# Reading a minibinder interface, mutation by mutation

The starting design is a 73-residue minibinder that rests two of its helices on 3-deoxy-D-manno-octulosonate 8-phosphate phosphatase from a Flavobacteriales bacterium. Every structure and binding outcome here comes from computation, with nothing measured.

Target sequence: MSYLDLFGSIKALVFDVDGVLTNGQVVLLPDGQQMRQMHSKDGYALQLAVKKGYHVCIITGGNSVQVKERLTALGITDIYLKSSHKDEAMSDFMFSHDLKSEEIMYMGDDIPDIAAMQMISLPTCPSDASPEIKAICQFVSKKNGGEGCVRDIIEQIMRSHEKWYNHEQNLDNLAEFTW

Starting binder: HPMTFDELVEAYRNAPEEERHRLQREAEQVAEDSPDAGADIDRLMAALRQVYSPDSEPGQHYAQRLRRLRAAQ

Modelled complex:
């Protein structure tokens, strides 16, 4: 089964933060804050997916208030911080929304993602993911982490569902987006 | 401004079922950052027992999750 055949049943989109929504670099500030950069095109895609009824979930080992606030502003409510065992967060997310493994896409980039990625049928990664992650993925984005890989997979899935772009509908809905 | 732990637990007790998962996850995160995380997790467990039968599938699932979180404190 090609990854294109796997898109049809997807109802949920799960992402890591560092190395997926970001490029993995963290700026260590003198006050102990850890600054990250996120791509605005990923923000549009995440927000649209939420508005179109997908279950969007974030699972991260990090504990950034600013990351949580940004993702919450996009409409994402399933945010798991401080997740040292990402498979436990995945189990909770799947139970709470009655999701099956074939209904979930997970994008991860490194070894801590493996346990969660093995629980689902559509593991994906950015172009610069570790070799161990690429070896288990059904889809590898041409975009690096933090450089649009999240939009890349969201857009491809949503286009296959005919939910990505409808000229009249998308123009009417722009006022509902936060930036 | 973010809700306090007490506000989250009260909202959780009064929430319709479709909102309880989100409120529990938020309460867990606030409890984990609390100076008395163990006590806050125990209080959240008590609230869970008020809204779910211990024999129910959601009651068992969420209780197991809280027990794992409590053990990590």
């Amino acid at each position: 089964m090609s990854y294109l055949d796997l898109f049809g049943s997807i109802k949920a989109l799960v992402f890591d933060v560092d190395g997926v929504l970001t490029n993995g670099q963290v700026v260590l500030l003198p006050d102990g804050q850890q600054m990250r950069q996120m791509h605005s095109k990923d923000g549009y895609a995440l927000q649209l997916a939420v508005k179109k009824g997908y279950h969007v979930c974030i699972i991260t080992g990090g504990n950034s208030v600013q990351v949580k606030e940004r993702l919450t502003a996009l409409g994402i409510t399933d945010i798991y911080l401080k997740s040292s065992h990402k498979d436990e967060a995945m189990s909770d997310f799947m139970f709470s929304h009655d999701l099956k493994s074939e209904e979930i896409m997970y994008m991860g980039d490194d070894i801590p993602d493996i346990a969660a990625m093995q629980m689902i049928s559509l593991p994906t990664c950015p172009s610069d993911a570790s070799p161990e992650i690429k070896a288990i993925c059904q889809f590898v984005s041409k975009k690096n982490g933090g450089e649009g890989c999240v939009r890349d997979i969201i857009e491809q899935i949503m286009r296959s569902h005919e939910k990505w772009y409808n000229h009249e509908q998308n123009l009417d809905n722009l006022a509902e987006f936060t930036w | 401004h973010p809700m306090t732990f007490d506000e989250l637990v009260e909202a959780y007790r009064n929430a319709p079922e479709e909102e309880r998962h989100r409120l529990q996850r938020e309460a867990e995160q606030v409890a984990e950052d609390s100076p008395d995380a163990g006590a806050d997790i125990d209080r959240l467990m008590a609230a869970l027992r008020q809204v779910y039968s211990p024999d129910s599938e959601p009651g068992q699932h969420y209780a197991q999750r809280l027990r794992r979180l409590r053990a990590a404190q």

Binder helix 2 lies along a target strand and its neighbouring loops. Its R25 forms a salt bridge with target D78, while E26 and D33 pair with target K68 and K82. Binder helix 4 meets a target helix: E57, P58, H61 and Y62 surround target F95, and R65 and R68 pair with target D92 and E88.

Each trial mutates the parent, the best binder so far, and is compared with it.

## Trial 1: H61Y

H61Y gives a far poorer predicted binder. In the parent, this helix 4 histidine hydrogen bonds to target D92 and leans on target F95. Tyrosine is also aromatic, but its polar group sits farther out and may miss the aspartate. The variant has no reliable pose, so the starting design stays.

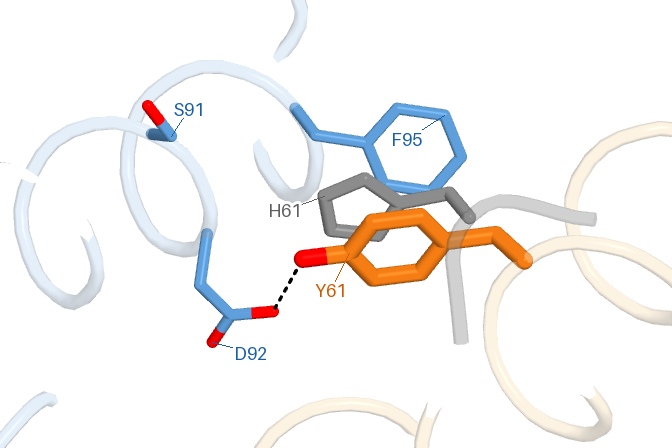
H61Y near target S91, D92 and F95, with the old side chain gray, the new one orange and target residues blue. The close-ups each come from a single predicted structure, whose polar contacts are dashed; the text counts only contacts that most of the models share.

## Trial 2: H61M

The predicted effect of H61M is strongly negative, and the binder cannot be placed with confidence. Methionine could cover target F95, but cannot donate a hydrogen bond to target D92. Both replacements suggest that this site needs a compact ring with a well-placed donor.

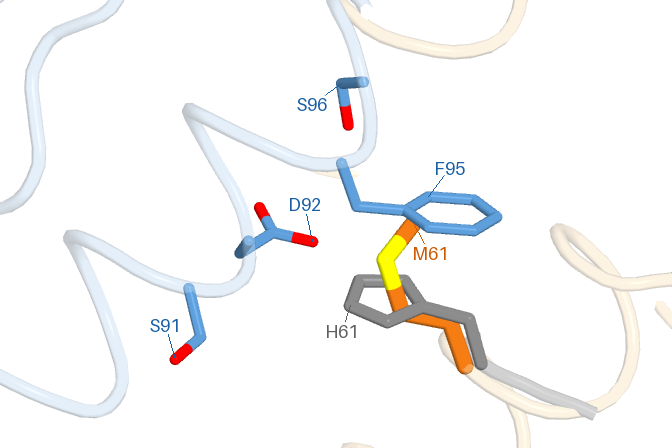
H61M, laid onto the parent's pose, near target D92 and F95.

## Trial 3: R65V

R65V is predicted to be severely damaging. The helix 4 arginine lies against target D92 and forms a salt bridge with it. Valine is short, uncharged and less suited to helices, any of which could explain why no trustworthy pose emerges.

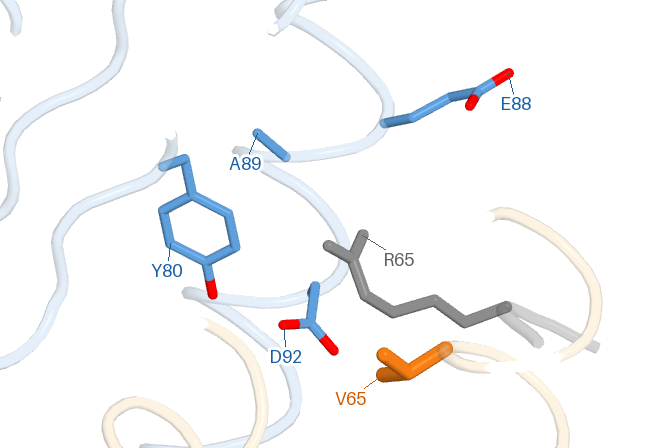
R65V, laid onto the parent's pose, near target Y80, E88 and D92.

## Trial 4: D33N

D33N makes a better predicted binder. On helix 2, aspartate's salt bridge to target K82 gives way to a hydrogen bond from asparagine to target N63. Binder R68 also loses its salt bridge with target E88. A neutral amide can both donate and accept hydrogen bonds, which may suit this loop region, though the contacts alone do not explain the gain. This variant becomes the parent.

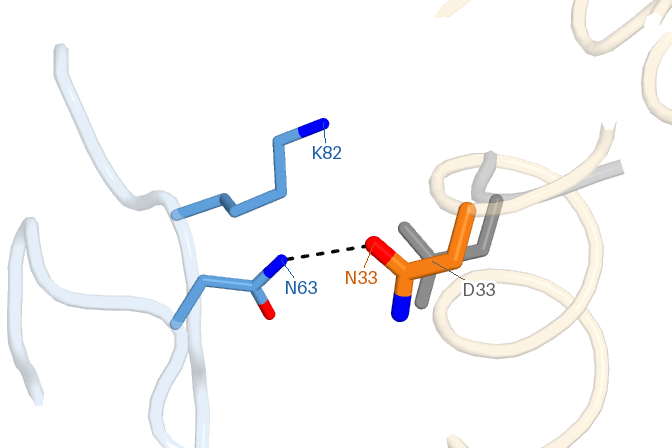
D33N beside target N63 and K82.

## Trial 5: N33D and R65W

Together, N33D and R65W are far inferior by the score, and yield no credible pose. The first undoes the previous gain. The second removes an arginine that now touches target Y80 as well as pairing with target D92. The variant is simply the starting design plus R65W, so the loss of the pose points to tryptophan. Like valine, it lacks the positive charge.

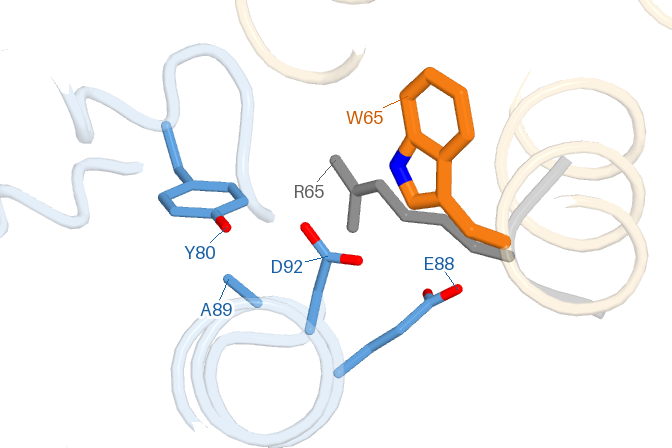
R65W, laid onto the parent's pose, near target Y80, E88 and D92.

## Trial 6: R25N

With R25N, the design is a much poorer predicted binder. The helix 2 arginine stretches across target D78 and Y80, pairing with the aspartate. Asparagine stays polar but gives up both reach and charge, plausibly the reason its pose is uncertain.

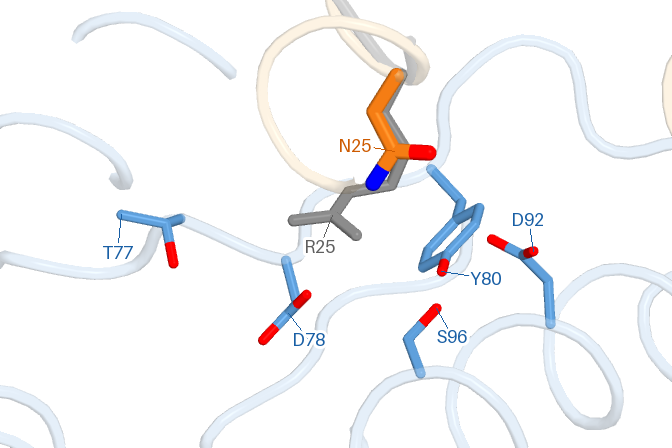
R25N, laid onto the parent's pose, near target T77, D78 and Y80.

## Trial 7: E57P

E57P is predicted to be advantageous. Glutamate rests against target F95, whereas proline only grazes it, and binder H61 gains a packing contact with target D92. Proline may stiffen this end of helix 4 and adjust how it sits, although that is an inference. The new parent carries D33N and E57P.

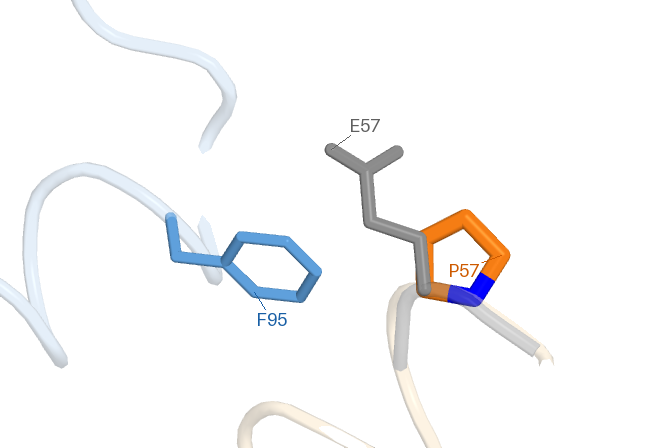
E57P beside target F95.

## Trial 8: R25Y

The predicted effect of R25Y is heavily negative. In this parent, R25 hydrogen bonds to the backbone of target T77 and I79, besides its contacts with target D78 and Y80. A tyrosine ring might stack on target Y80, but one hydroxyl is unlikely to replace arginine's several donors and its charge. No dependable pose is found.

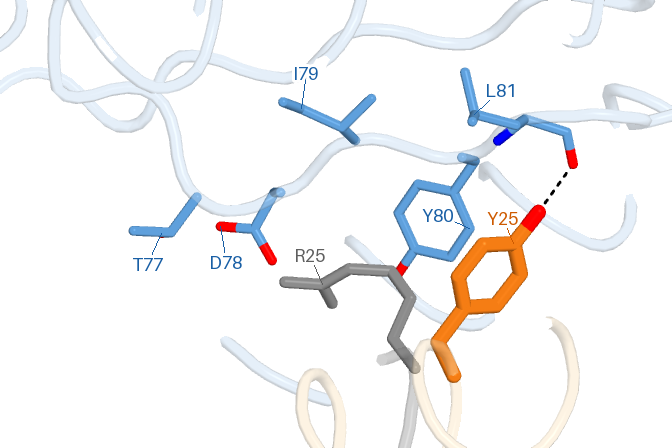
R25Y near target T77, D78, I79 and Y80.

## Trial 9: R22Y and R25M

The pair R22Y and R25M is predicted to be very damaging, leaving the binder's placement unresolved. In the parent, R22 simply lies against target T77, while R25, a helical turn away, holds the polar network along the strand. Methionine cannot supply that network, making it the likelier cause, but this trial cannot separate the two.

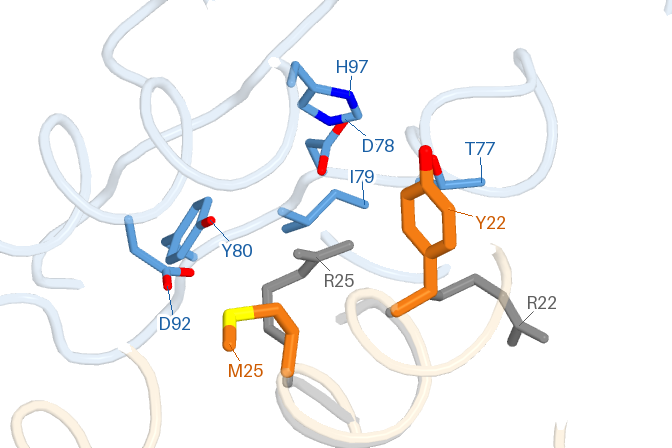
R25M and R22Y, laid onto the parent's pose, near target T77, D78, I79 and Y80.

## Trial 10: R25M and P58F

Combining R25M with P58F produces a far poorer predicted binder with no convincing pose. Both contacting helices change at once: helix 2 loses its charged partner for target D78, and helix 4 loses the proline that sits on target F95. Either could be responsible.

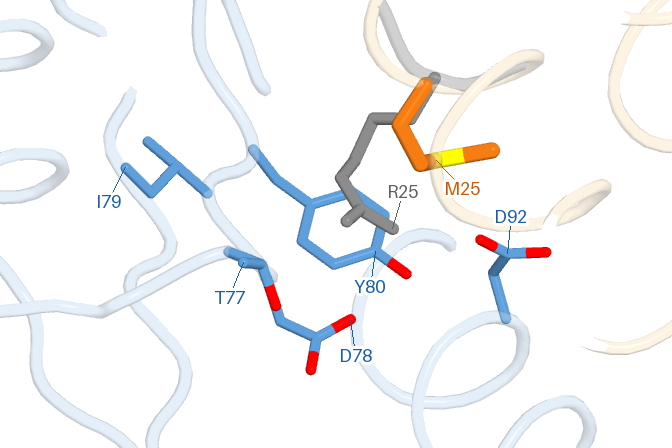
R25M, laid onto the parent's pose, near target T77, D78, I79 and Y80.

## Trial 11: R22H and P57F

R22H with P57F is greatly inferior by the score. Histidine shortens the side chain lying on target T77, and phenylalanine adds bulk where proline scarcely meets target F95. Crowding is possible, but without a reliable pose or separate variants, the cause remains open.

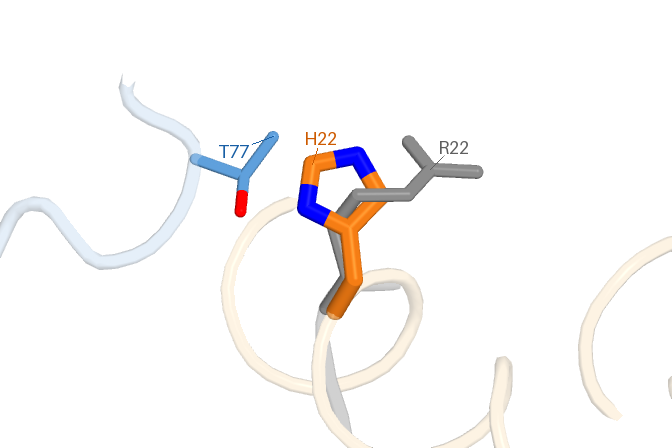
R22H beside target T77.

## Trial 12: R25M

Alone, R25M is predicted to be severely damaging, again without a secure pose. Methionine is long and flexible, yet cannot form the salt bridge to target D78 or donate to the target backbone. Length and packing appear insufficient here. This mutation could by itself account for trials 9 and 10.

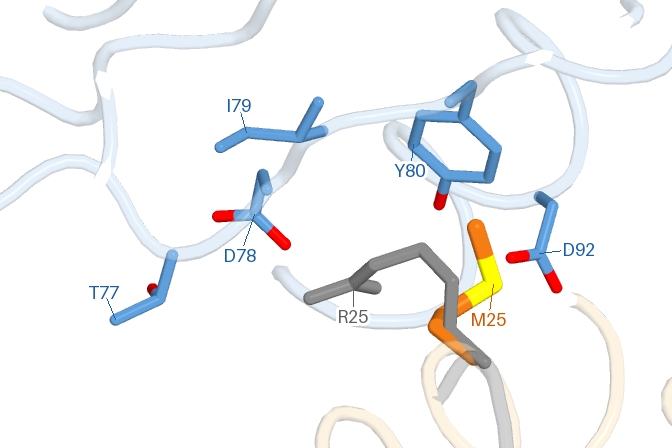
R25M, laid onto the parent's pose, near target T77, D78, I79 and Y80.

## Trial 13: P58F

P58F on its own has a strongly negative predicted effect. Proline offers target F95 a small, rigid, nonpolar surface. Phenylalanine may be too large for that space or may loosen the local backbone, and the complex is no longer modelled with confidence. Each mutation in trial 10 is therefore costly separately.

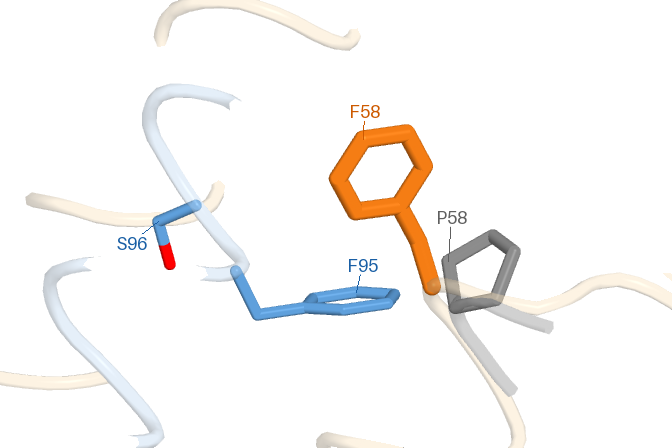
P58F near target F95 and S96.

## Trial 14: R25S

R25S gives a much poorer predicted binder, with no settled pose. Serine can hydrogen bond, but is probably too short to reach the backbone of target T77 and I79, and has no charge for target D78. As with asparagine, polarity alone seems inadequate.

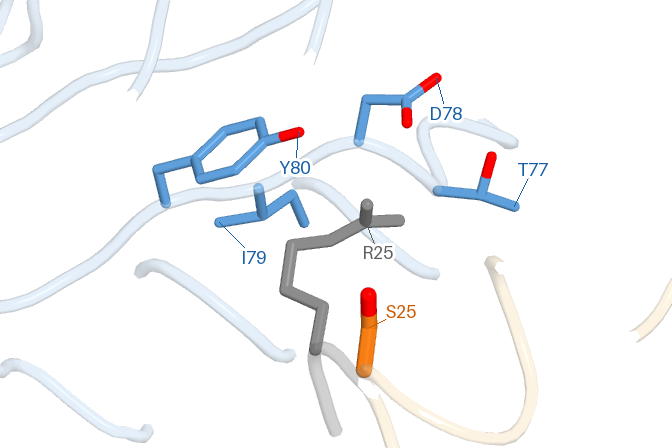
R25S near target T77, D78, I79 and Y80.

## Trial 15: R22Y and P57E

R22Y together with P57E is superior by the score. Tyrosine takes over arginine's contact with target T77, and the restored glutamate again rests on target F95. Binder H21 loses a hydrogen bond to target Y80, and H61 loses its packing against target D92.

This variant differs from the trial 4 design only by R22Y, and outranks the design that beat it, so tyrosine appears helpful with E57 present. Its flat ring may cover the threonine better than a flexible arginine does. The parent now carries R22Y and D33N.

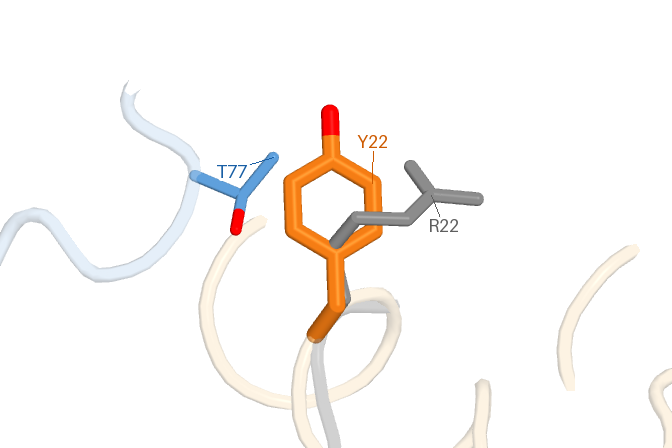
R22Y beside target T77.

## Trial 16: R25F

R25F is predicted to be highly damaging. The parent's arginine now also hydrogen bonds to target Y80, alongside its backbone bonds and salt bridge. Phenylalanine can make none of these polar contacts, which likely explains the lack of a believable pose.

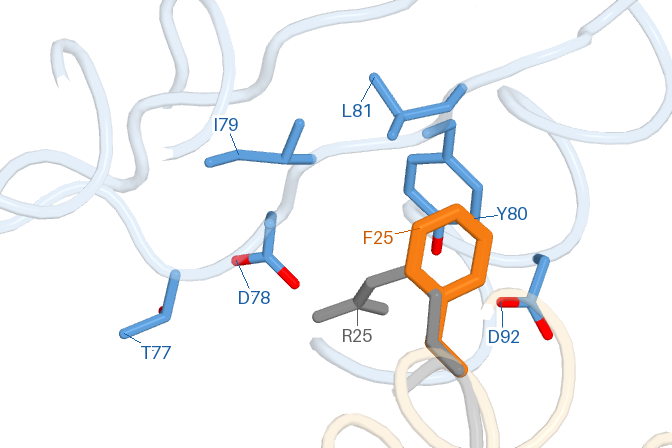
R25F, laid onto the parent's pose, near target T77, D78, I79 and Y80.

## Trial 17: R25K and N33Y

The predicted effect of R25K with N33Y is strongly negative. Here there is a pose to inspect. Lysine keeps the backbone hydrogen bond to target I79 and the packing on target Y80, but loses its contacts with target D78 and its hydrogen bonds to target T77 and Y80. Tyrosine retains the bond to target N63.

Elsewhere, binder E32 gains a salt bridge to target K82, while binder Q29 and R65 stop packing on target L81 and Y80, respectively. The losses suggest that lysine's single amino group cannot match arginine's broad guanidinium, though N33Y may share the cost.

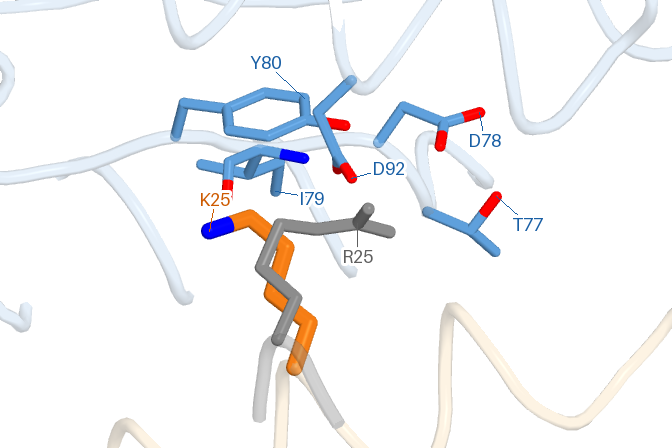
R25K near target T77, D78, I79 and Y80.

## Trial 18: E57P and R68V

E57P plus R68V gives a poorer predicted binder, and the parent stays. Proline again reduces contact with target F95. At binder position 68, arginine and valine both only brush target E88, though valine removes a positive charge nearby and favors helices less. The contacts do not settle which mutation matters, and proline's earlier benefit need not carry over to this parent.

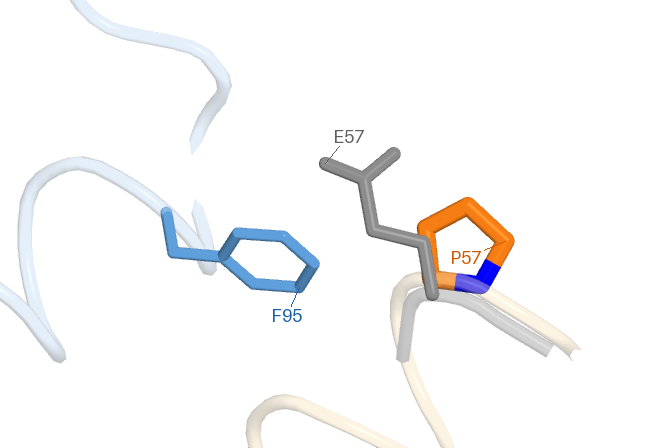
E57P beside target F95.

## What this target wants

The best design comes from trial 15 and carries R22Y and D33N. It is a far better predicted binder than the start, with a confidently modelled interface.

Final binder: HPMTFDELVEAYRNAPEEERHYLQREAEQVAENSPDAGADIDRLMAALRQVYSPDSEPGQHYAQRLRRLRAAQ

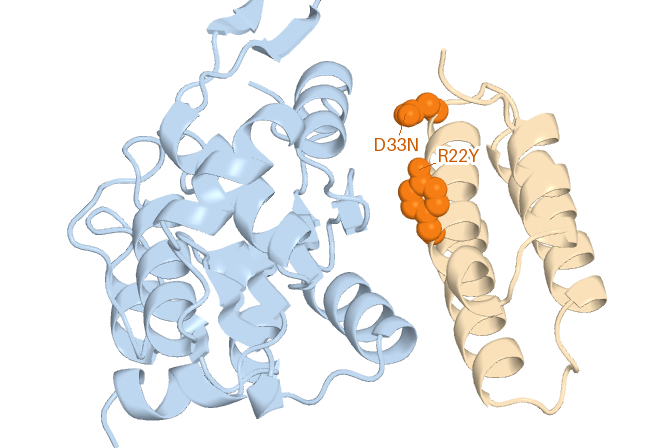
The final complex, with the target pale blue, the binder pale orange and side chains that differ from the start as orange spheres.

On binder helix 2, the predictions favor arginine at 25, whose reach, charge and multiple donors engage target T77 through Y80. Every replacement tried, alone or in a pair, is predicted to be very damaging. They also favor tyrosine at 22 against target T77, and asparagine over aspartate at 33, near target N63. Binder E26 and Q29 contact target K68 but remain untested.

On helix 4, the predictions favor histidine at 61 and arginine at 65 for target D92, and compact proline at 58 against target F95. Binder Y62 also lies on that ring and hydrogen bonds to target S96, though it is never varied. Both glutamate and proline at 57 appear in improved designs.

The predictions argue against adding bulk at binder position 58, and against trading the polar side chains at 25, 61 and 65 for hydrophobic or larger aromatic ones.